# Tuning an antibody Fv against the anti-sigma F factor antagonist

The target is the anti-sigma F factor antagonist from Bacillota: MSAMECELVGQSLIVRLSGELDLVAAARFKETVEELLDRRPIRHLYVNLSQVTFVDSAFLGSLFGRYRRISREGGRVGVIGVPPQVRSALELSGVFRTMEEFRTEEEALSAGGAGRGAGEGAV

The starting Fv, with its heavy (HC) and light (LC) chains each numbered sequentially: VH: QVQLVQSGAEVKKPGASVKVSCKGSGYTFEKYYIHWVRQAPGQRLEWIGEIWPEFNARYYNQKFKGRVTLTVDISASTAYMELSSLRSEDTAVYYCARELKGEDGSKLLDVWGQGTLVTVSS VL: DVVMTQSPLSLPVTPGEPASISCRSSQSPPNSNGEKYLNWYLQKPGQSPQLLIYGASNRFSGVPDRFSGSGSGTDFTLKISRVEAEDVGVYYCMQMGGYPDTFGQGTKVEIK

Co-folded model of the target and the binder:
Amino acid sequence: MSAMECELVGQSLIVRLSGELDLVAAARFKETVEELLDRRPIRHLYVNLSQVTFVDSAFLGSLFGRYRRISREGGRVGVIGVPPQVRSALELSGVFRTMEEFRTEEEALSAGGAGRGAGEGAV
Amino acid sequence: QVQLVQSGAEVKKPGASVKVSCKGSGYTFEKYYIHWVRQAPGQRLEWIGEIWPEFNARYYNQKFKGRVTLTVDISASTAYMELSSLRSEDTAVYYCARELKGEDGSKLLDVWGQGTLVTVSS
Amino acid sequence: DVVMTQSPLSLPVTPGEPASISCRSSQSPPNSNGEKYLNWYLQKPGQSPQLLIYGASNRFSGVPDRFSGSGSGTDFTLKISRVEAEDVGVYYCMQMGGYPDTFGQGTKVEIK
């Protein structure tokens, strides 16, 4: 089974996923993230994969869908704590060519403030 | 009919934690956001955070920076707010409230719990 | 944070006369129409807040028609056409479009 937990830190949405990310998880991820993007001022999305055991093409398609929406508005998308068992799927699908990779949530949040966050937070 | 019933008043010492419960009834609990709001004596209402029970989606006011945790038990139709490292400034009445959405995307808090007084004193 | 500023903070009123409360936001919340997420609450003495107006201008179910809301952008107003004794309490505006959600300071309406 998969599980999902979300937290907003500043304008960055952290989504923590666990378990096997299949068609059901892909639909839940899309629905939840779209709702949160519509209701709150979210600029950046960081997906913590550290507890994930499997991903399939349905989930990866869902992830790229959120990437496209967020990038269109100038936001950043990253993945956090990619475990060895899913790394090849992410490489093959192009995640590392399009999205940023971080070891920890703290790294992701700091990077957001140093780059586009600085331009977006300018007074 | 639709009700939010909160746990009773608490007295705590500085540095302790408190966990306030909020039991919903008369509706499909997991489909609606629950907000937590507090009011210190003589002060304005202050938003603490919100949780979407179905997906455990949680948003926190950064003012509370790692001291607040919102959780739910869907089988018990109950939301919880835990506040740790209590200070005297945390003395307040704590409310839970249910969010409704209008078809136009409006948001409103239609039902409020009765409030839970948390007193932090040495 | 979006700061909500209410005026006046204290409003003594003679029963039967009108009352008007202003609420101004420090900025329009991103990703929202300001009015869609602007609500008004009344907190009567010793009670939980109760919703009066949502979406800046919509009366909630059961709220008397002497209450009306208006405004857009950053400026909002709650009006009571004829204040009754049961209307005493503290009135709060609230915005739910920004992050975090924020309330005004409150306006204490009392009979003079």

Every structure and outcome here is a computed prediction, not a measurement.

## 1. HC His35→Glu

HC His35, in CDR-H1, only grazes target Arg39 and Arg40. What happens to predicted binding with glutamate there?

Prediction: It weakens, so we keep the starting Fv as the working design. Glutamate forms a salt bridge with target Arg39, but LC Gly98 loses its backbone hydrogen bond to target Arg40. The new charge pair may not repay that disruption.

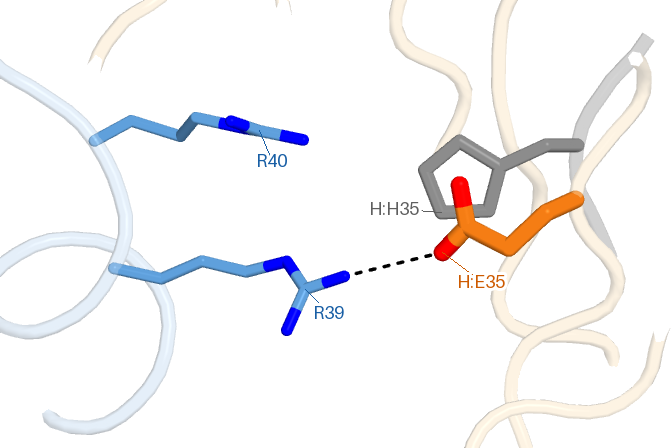
HC His35→Glu beside target Arg39 and Arg40, with the old side chain gray, the new one orange and target residues blue. Dashes in these pictures mark polar contacts in a single prediction; only those that persist from model to model count as bonds in the text.

## 2. HC Tyr33→Phe / LC Asn31→Lys / LC Met96→Gly

HC Tyr33 rests against target Arg39, LC Met96 brushes target Arg40, and LC Asn31 has no steady contact. Weaker or stronger: the modelled binder with these changes?

Prediction: Stronger, and this becomes the working design. In a shifted pose, HC Phe33 lies against both arginines, while neither new LC residue makes lasting contact. Aromatic rings suit arginine's flat charged group, but no change can be credited alone.

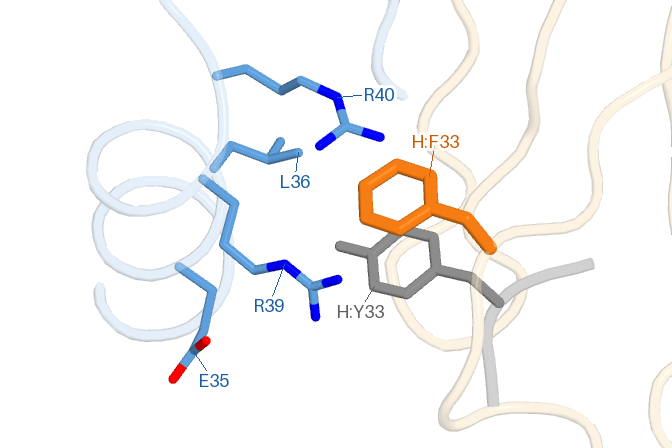
HC Tyr33→Phe with target Glu35, Leu36, Arg39 and Arg40.

## 3. HC Phe55→His / HC Arg58→Asn / HC Glu99→Gln

HC Phe55 covers the target helix at Glu31, Thr32 and Glu35. HC Arg58 pairs with target Glu5 and the backbone of Cys6 and Leu8, while HC Glu99 forms salt bridges with target Arg39 and Arg40. Is this variant a weaker or stronger predicted partner?

Prediction: Much weaker, it appears, so the working design stands. No reliable pose emerges; removing salt bridges and a hydrophobic ring together plausibly costs too much.

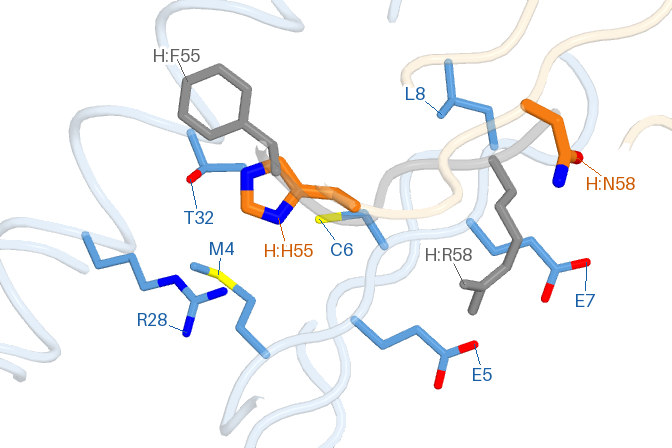
HC Phe55→His / HC Arg58→Asn with target Met4 through Leu8, Arg28 and Thr32.

## 4. HC Ala57→Ser

HC Ala57, in CDR-H2, touches target Leu36. What happens to modelled binding if we choose serine?

Prediction: It improves, and the change is kept. Serine still touches Leu36, and neighbouring HC Asn56 gains a hydrogen bond to the target's Met4 backbone. A small polar residue may help seat the loop along that strand.

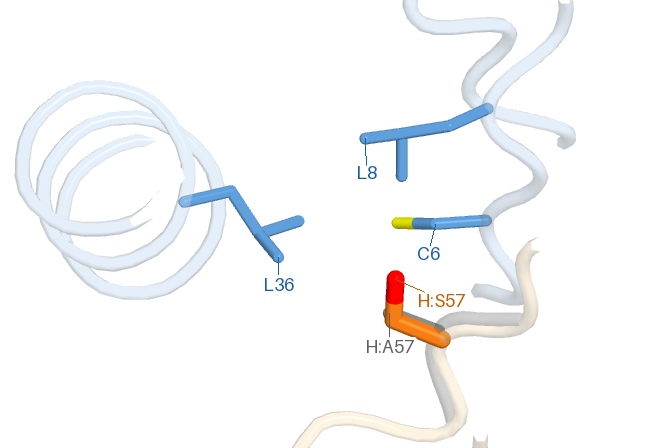
HC Ala57→Ser with target Cys6, Leu8 and Leu36.

## 5. HC Arg58→Ala / HC Glu99→Asn / LC Tyr99→Arg

HC Arg58 pairs with the target strand's backbone, and HC Glu99 with target Arg39 and Arg40. LC Tyr99, in CDR-L3, hydrogen-bonds to target Arg40 and leans on Pro41. Should we expect weaker or stronger binding?

Prediction: Far weaker, and the variant is dropped. The pose shifts, HC Ala58 loses the strand pairing, and both other new residues hydrogen-bond to target Arg39. Removing an acid while adding a positive charge beside arginines probably hurts.

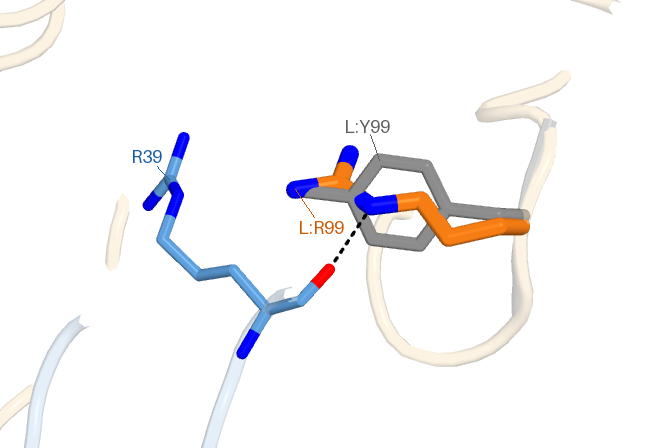
LC Tyr99→Arg near target Arg39, with the old binder laid onto the new pose.

## 6. HC Tyr59→Leu / LC Tyr99→Val

HC Tyr59 touches target Leu8 and hydrogen-bonds to the Gly10 backbone; LC Tyr99 holds target Arg40 and Pro41. Do aliphatic replacements make a weaker or stronger predicted partner?

Prediction: Weaker, it seems, so both tyrosines stay. The replacements still reach target Leu8, Arg40 and Pro41 in a shifted pose, but neither side chain can hydrogen-bond. Lost polarity at either site could matter.

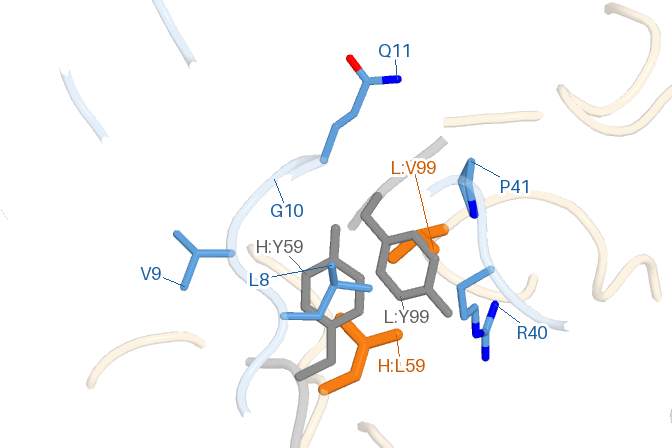
HC Tyr59→Leu / LC Tyr99→Val with target Leu8 through Gln11, Arg40 and Pro41.

## 7. HC Phe55→Val

HC Phe55 spans target Glu31, Thr32 and Glu35. What happens to computed binding with valine instead?

Prediction: It gets much weaker, and phenylalanine stays. Valine touches target Cys6 and Thr32 and makes a backbone hydrogen bond with Cys6, while HC Trp52 loses target Arg39. This lone change suggests that the helix needs a broad side chain across it.

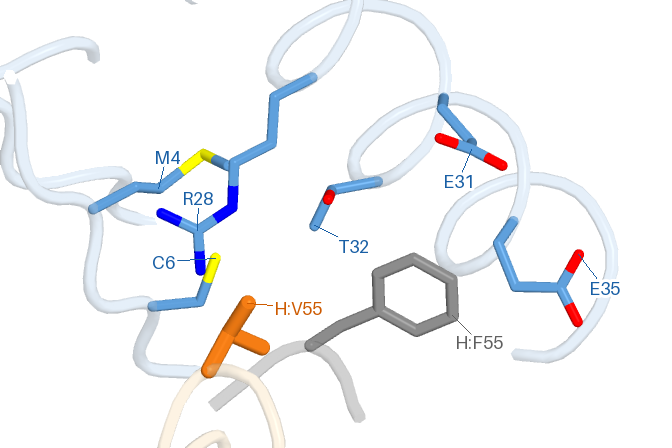
HC Phe55→Val with target Cys6, Glu31, Thr32 and Glu35.

## 8. HC Glu50→Ile / HC Tyr59→Phe

In CDR-H2, HC Glu50 forms a salt bridge with target Arg40, and HC Tyr59 meets target Leu8 and Gly10. Weaker or stronger: the modelled binder with this less polar pair?

Prediction: Much weaker, and neither change is kept. There is no dependable pose to inspect, though depriving Arg40 of a countercharge is a plausible cost.

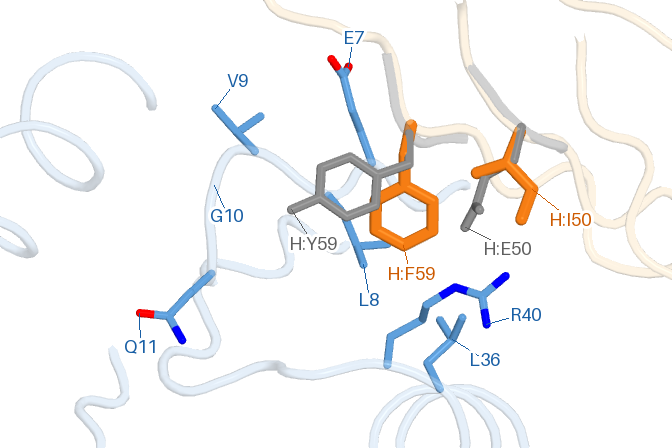
HC Glu50→Ile / HC Tyr59→Phe laid onto the earlier design's pose, with target Leu8, Gly10, Leu36 and Arg40.

## 9. HC Phe33→Trp / HC Lys101→Met

HC Phe33 contacts target Arg39 and Arg40, and HC Lys101, in CDR-H3, lies against Arg39 despite their like charges. Is this variant expected to be a weaker or stronger partner?

Prediction: Far weaker, apparently, so we discard it. Its placement is uncertain. Tryptophan may be too bulky, outweighing any relief from charge repulsion.

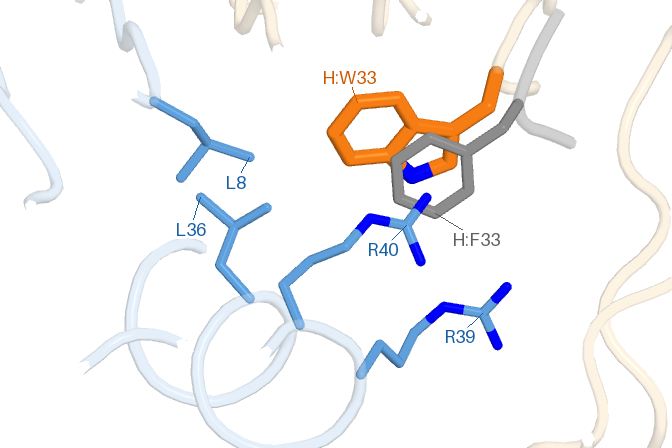
HC Phe33→Trp with target Leu8, Leu36, Arg39 and Arg40.

## 10. HC Arg58→Lys / HC Tyr59→Phe

These neighbours follow the target strand, HC Arg58 pairing with its backbone at Cys6 and Leu8, and HC Tyr59 reaching Leu8 and Gly10. What do two conservative changes do to predicted binding?

Prediction: It weakens sharply, and the working design stands. Lysine keeps only the Cys6 pairing, while phenylalanine settles against target Glu7, Leu8 and Leu36. HC Asn56 also loses target Met4, suggesting a loosened hold on the strand.

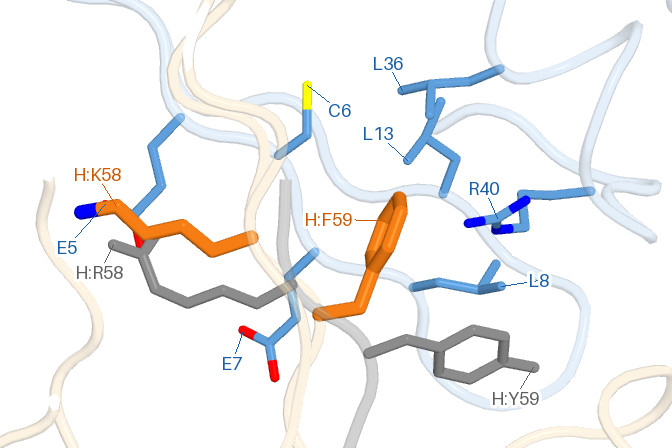
HC Arg58→Lys / HC Tyr59→Phe with target Glu5 through Leu8 and Leu36.

## 11. HC Tyr59→Phe / LC Gly97→Ala

HC Tyr59 contacts target Leu8 and Gly10, whereas LC Gly97, in CDR-L3, has no steady target partner. Weaker or stronger: the computed binding after both changes?

Prediction: Much weaker, so both are dropped. Phenylalanine again meets target Glu7, Leu8 and Leu36, the pose shifts, and HC Trp52 and Phe55 lose some helix contacts. Either change could be responsible.

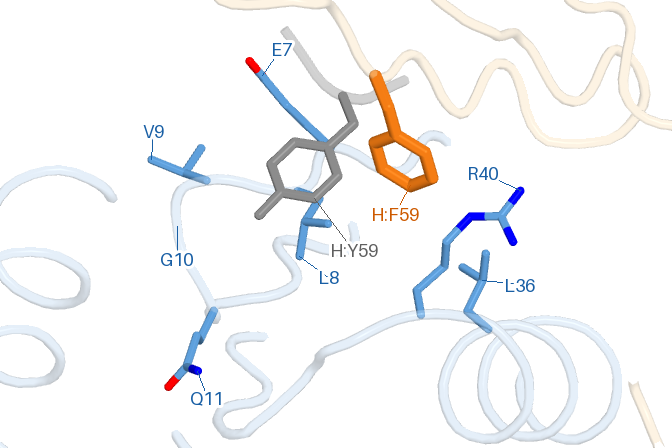
HC Tyr59→Phe with target Glu7 through Gln11, Leu36 and Arg40.

## 12. HC Asn56→His / HC Lys101→Gln

HC Asn56 hydrogen-bonds to the target backbone at Met4 and Cys6 and touches Glu5; HC Lys101 adjoins target Arg39. Is this variant a weaker or stronger modelled partner?

Prediction: Far weaker, it appears, and we set it aside. Glutamine keeps the Arg39 contact without repulsion, but histidine only skims target Glu5, Cys6 and Arg28. The lost strand hydrogen bonds seem the likelier cause.

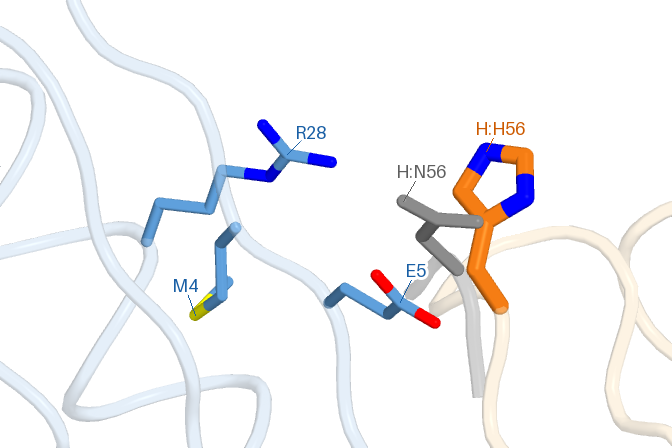
HC Asn56→His with target Met4, Glu5 and Arg28.

## 13. LC Gly97→Phe

LC Gly97 makes no lasting target contact. What happens to predicted binding if we put a ring there?

Prediction: It falls steeply, so glycine stays. The ring hardly reaches target Pro41, while HC Trp52 and Phe55 lose helix contacts. Glycine may permit a loop shape that supports the wider interface.

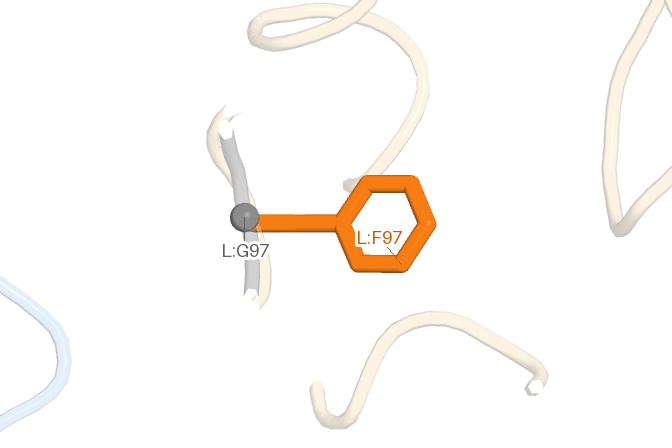
LC Gly97→Phe, with no target residue close enough to draw.

## 14. HC Tyr59→Asn / LC Pro30→Phe

HC Tyr59 touches target Leu8 and hydrogen-bonds to Gly10; LC Pro30, in CDR-L1, has no steady contact. Should we expect a weaker or stronger binder?

Prediction: Stronger, and both changes join the working design. Asparagine keeps the Leu8 contact without the Gly10 bond, and LC Phe30 finds no steady partner. The contacts do not explain the gain.

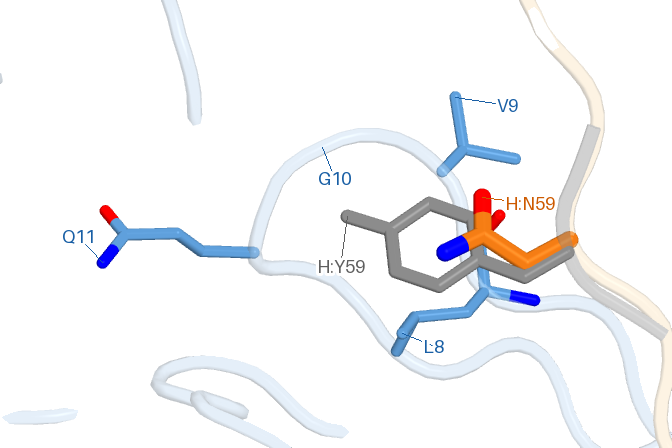
HC Tyr59→Asn with target Leu8 through Gln11.

## What this target wants

The best design combines variants 2, 4 and 14 and is predicted to bind far better than the start: VH: QVQLVQSGAEVKKPGASVKVSCKGSGYTFEKYFIHWVRQAPGQRLEWIGEIWPEFNSRNYNQKFKGRVTLTVDISASTAYMELSSLRSEDTAVYYCARELKGEDGSKLLDVWGQGTLVTVSS VL: DVVMTQSPLSLPVTPGEPASISCRSSQSPFKSNGEKYLNWYLQKPGQSPQLLIYGASNRFSGVPDRFSGSGSGTDFTLKISRVEAEDVGVYYCMQGGGYPDTFGQGTKVEIK

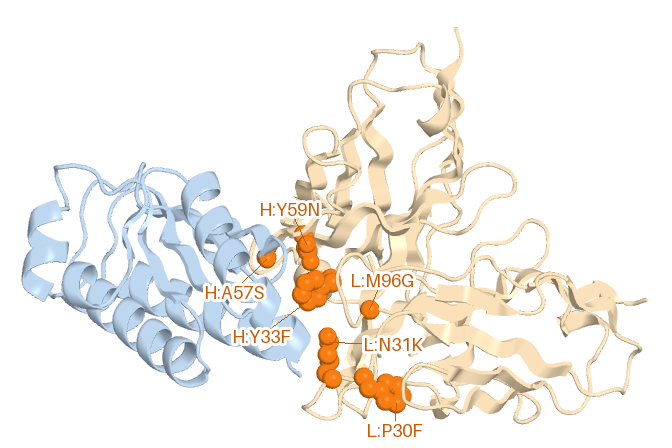
The final complex, with the target pale blue, the binder pale orange and side chains that differ from the start as orange spheres.

The predictions favor surrounding target Arg39 and Arg40 with acids, HC Glu50 and Glu99, and aromatic rings, HC Phe33, HC Trp52 and LC Tyr99. Farther along the helix, they favor the broad ring of HC Phe55. Along the target's Met4 to Leu8 strand, they favor backbone pairing through HC Asn56 and Arg58, with small, polar HC Ser57 between them. HC position 59 seems to prefer a polar group, though it was never changed alone.

The predictions argue against an extra acid at HC 35, valine at HC 55 and bulk at LC 97. Less directly, the combined changes warn against removing the acids that face the arginines or disturbing the strand pairing.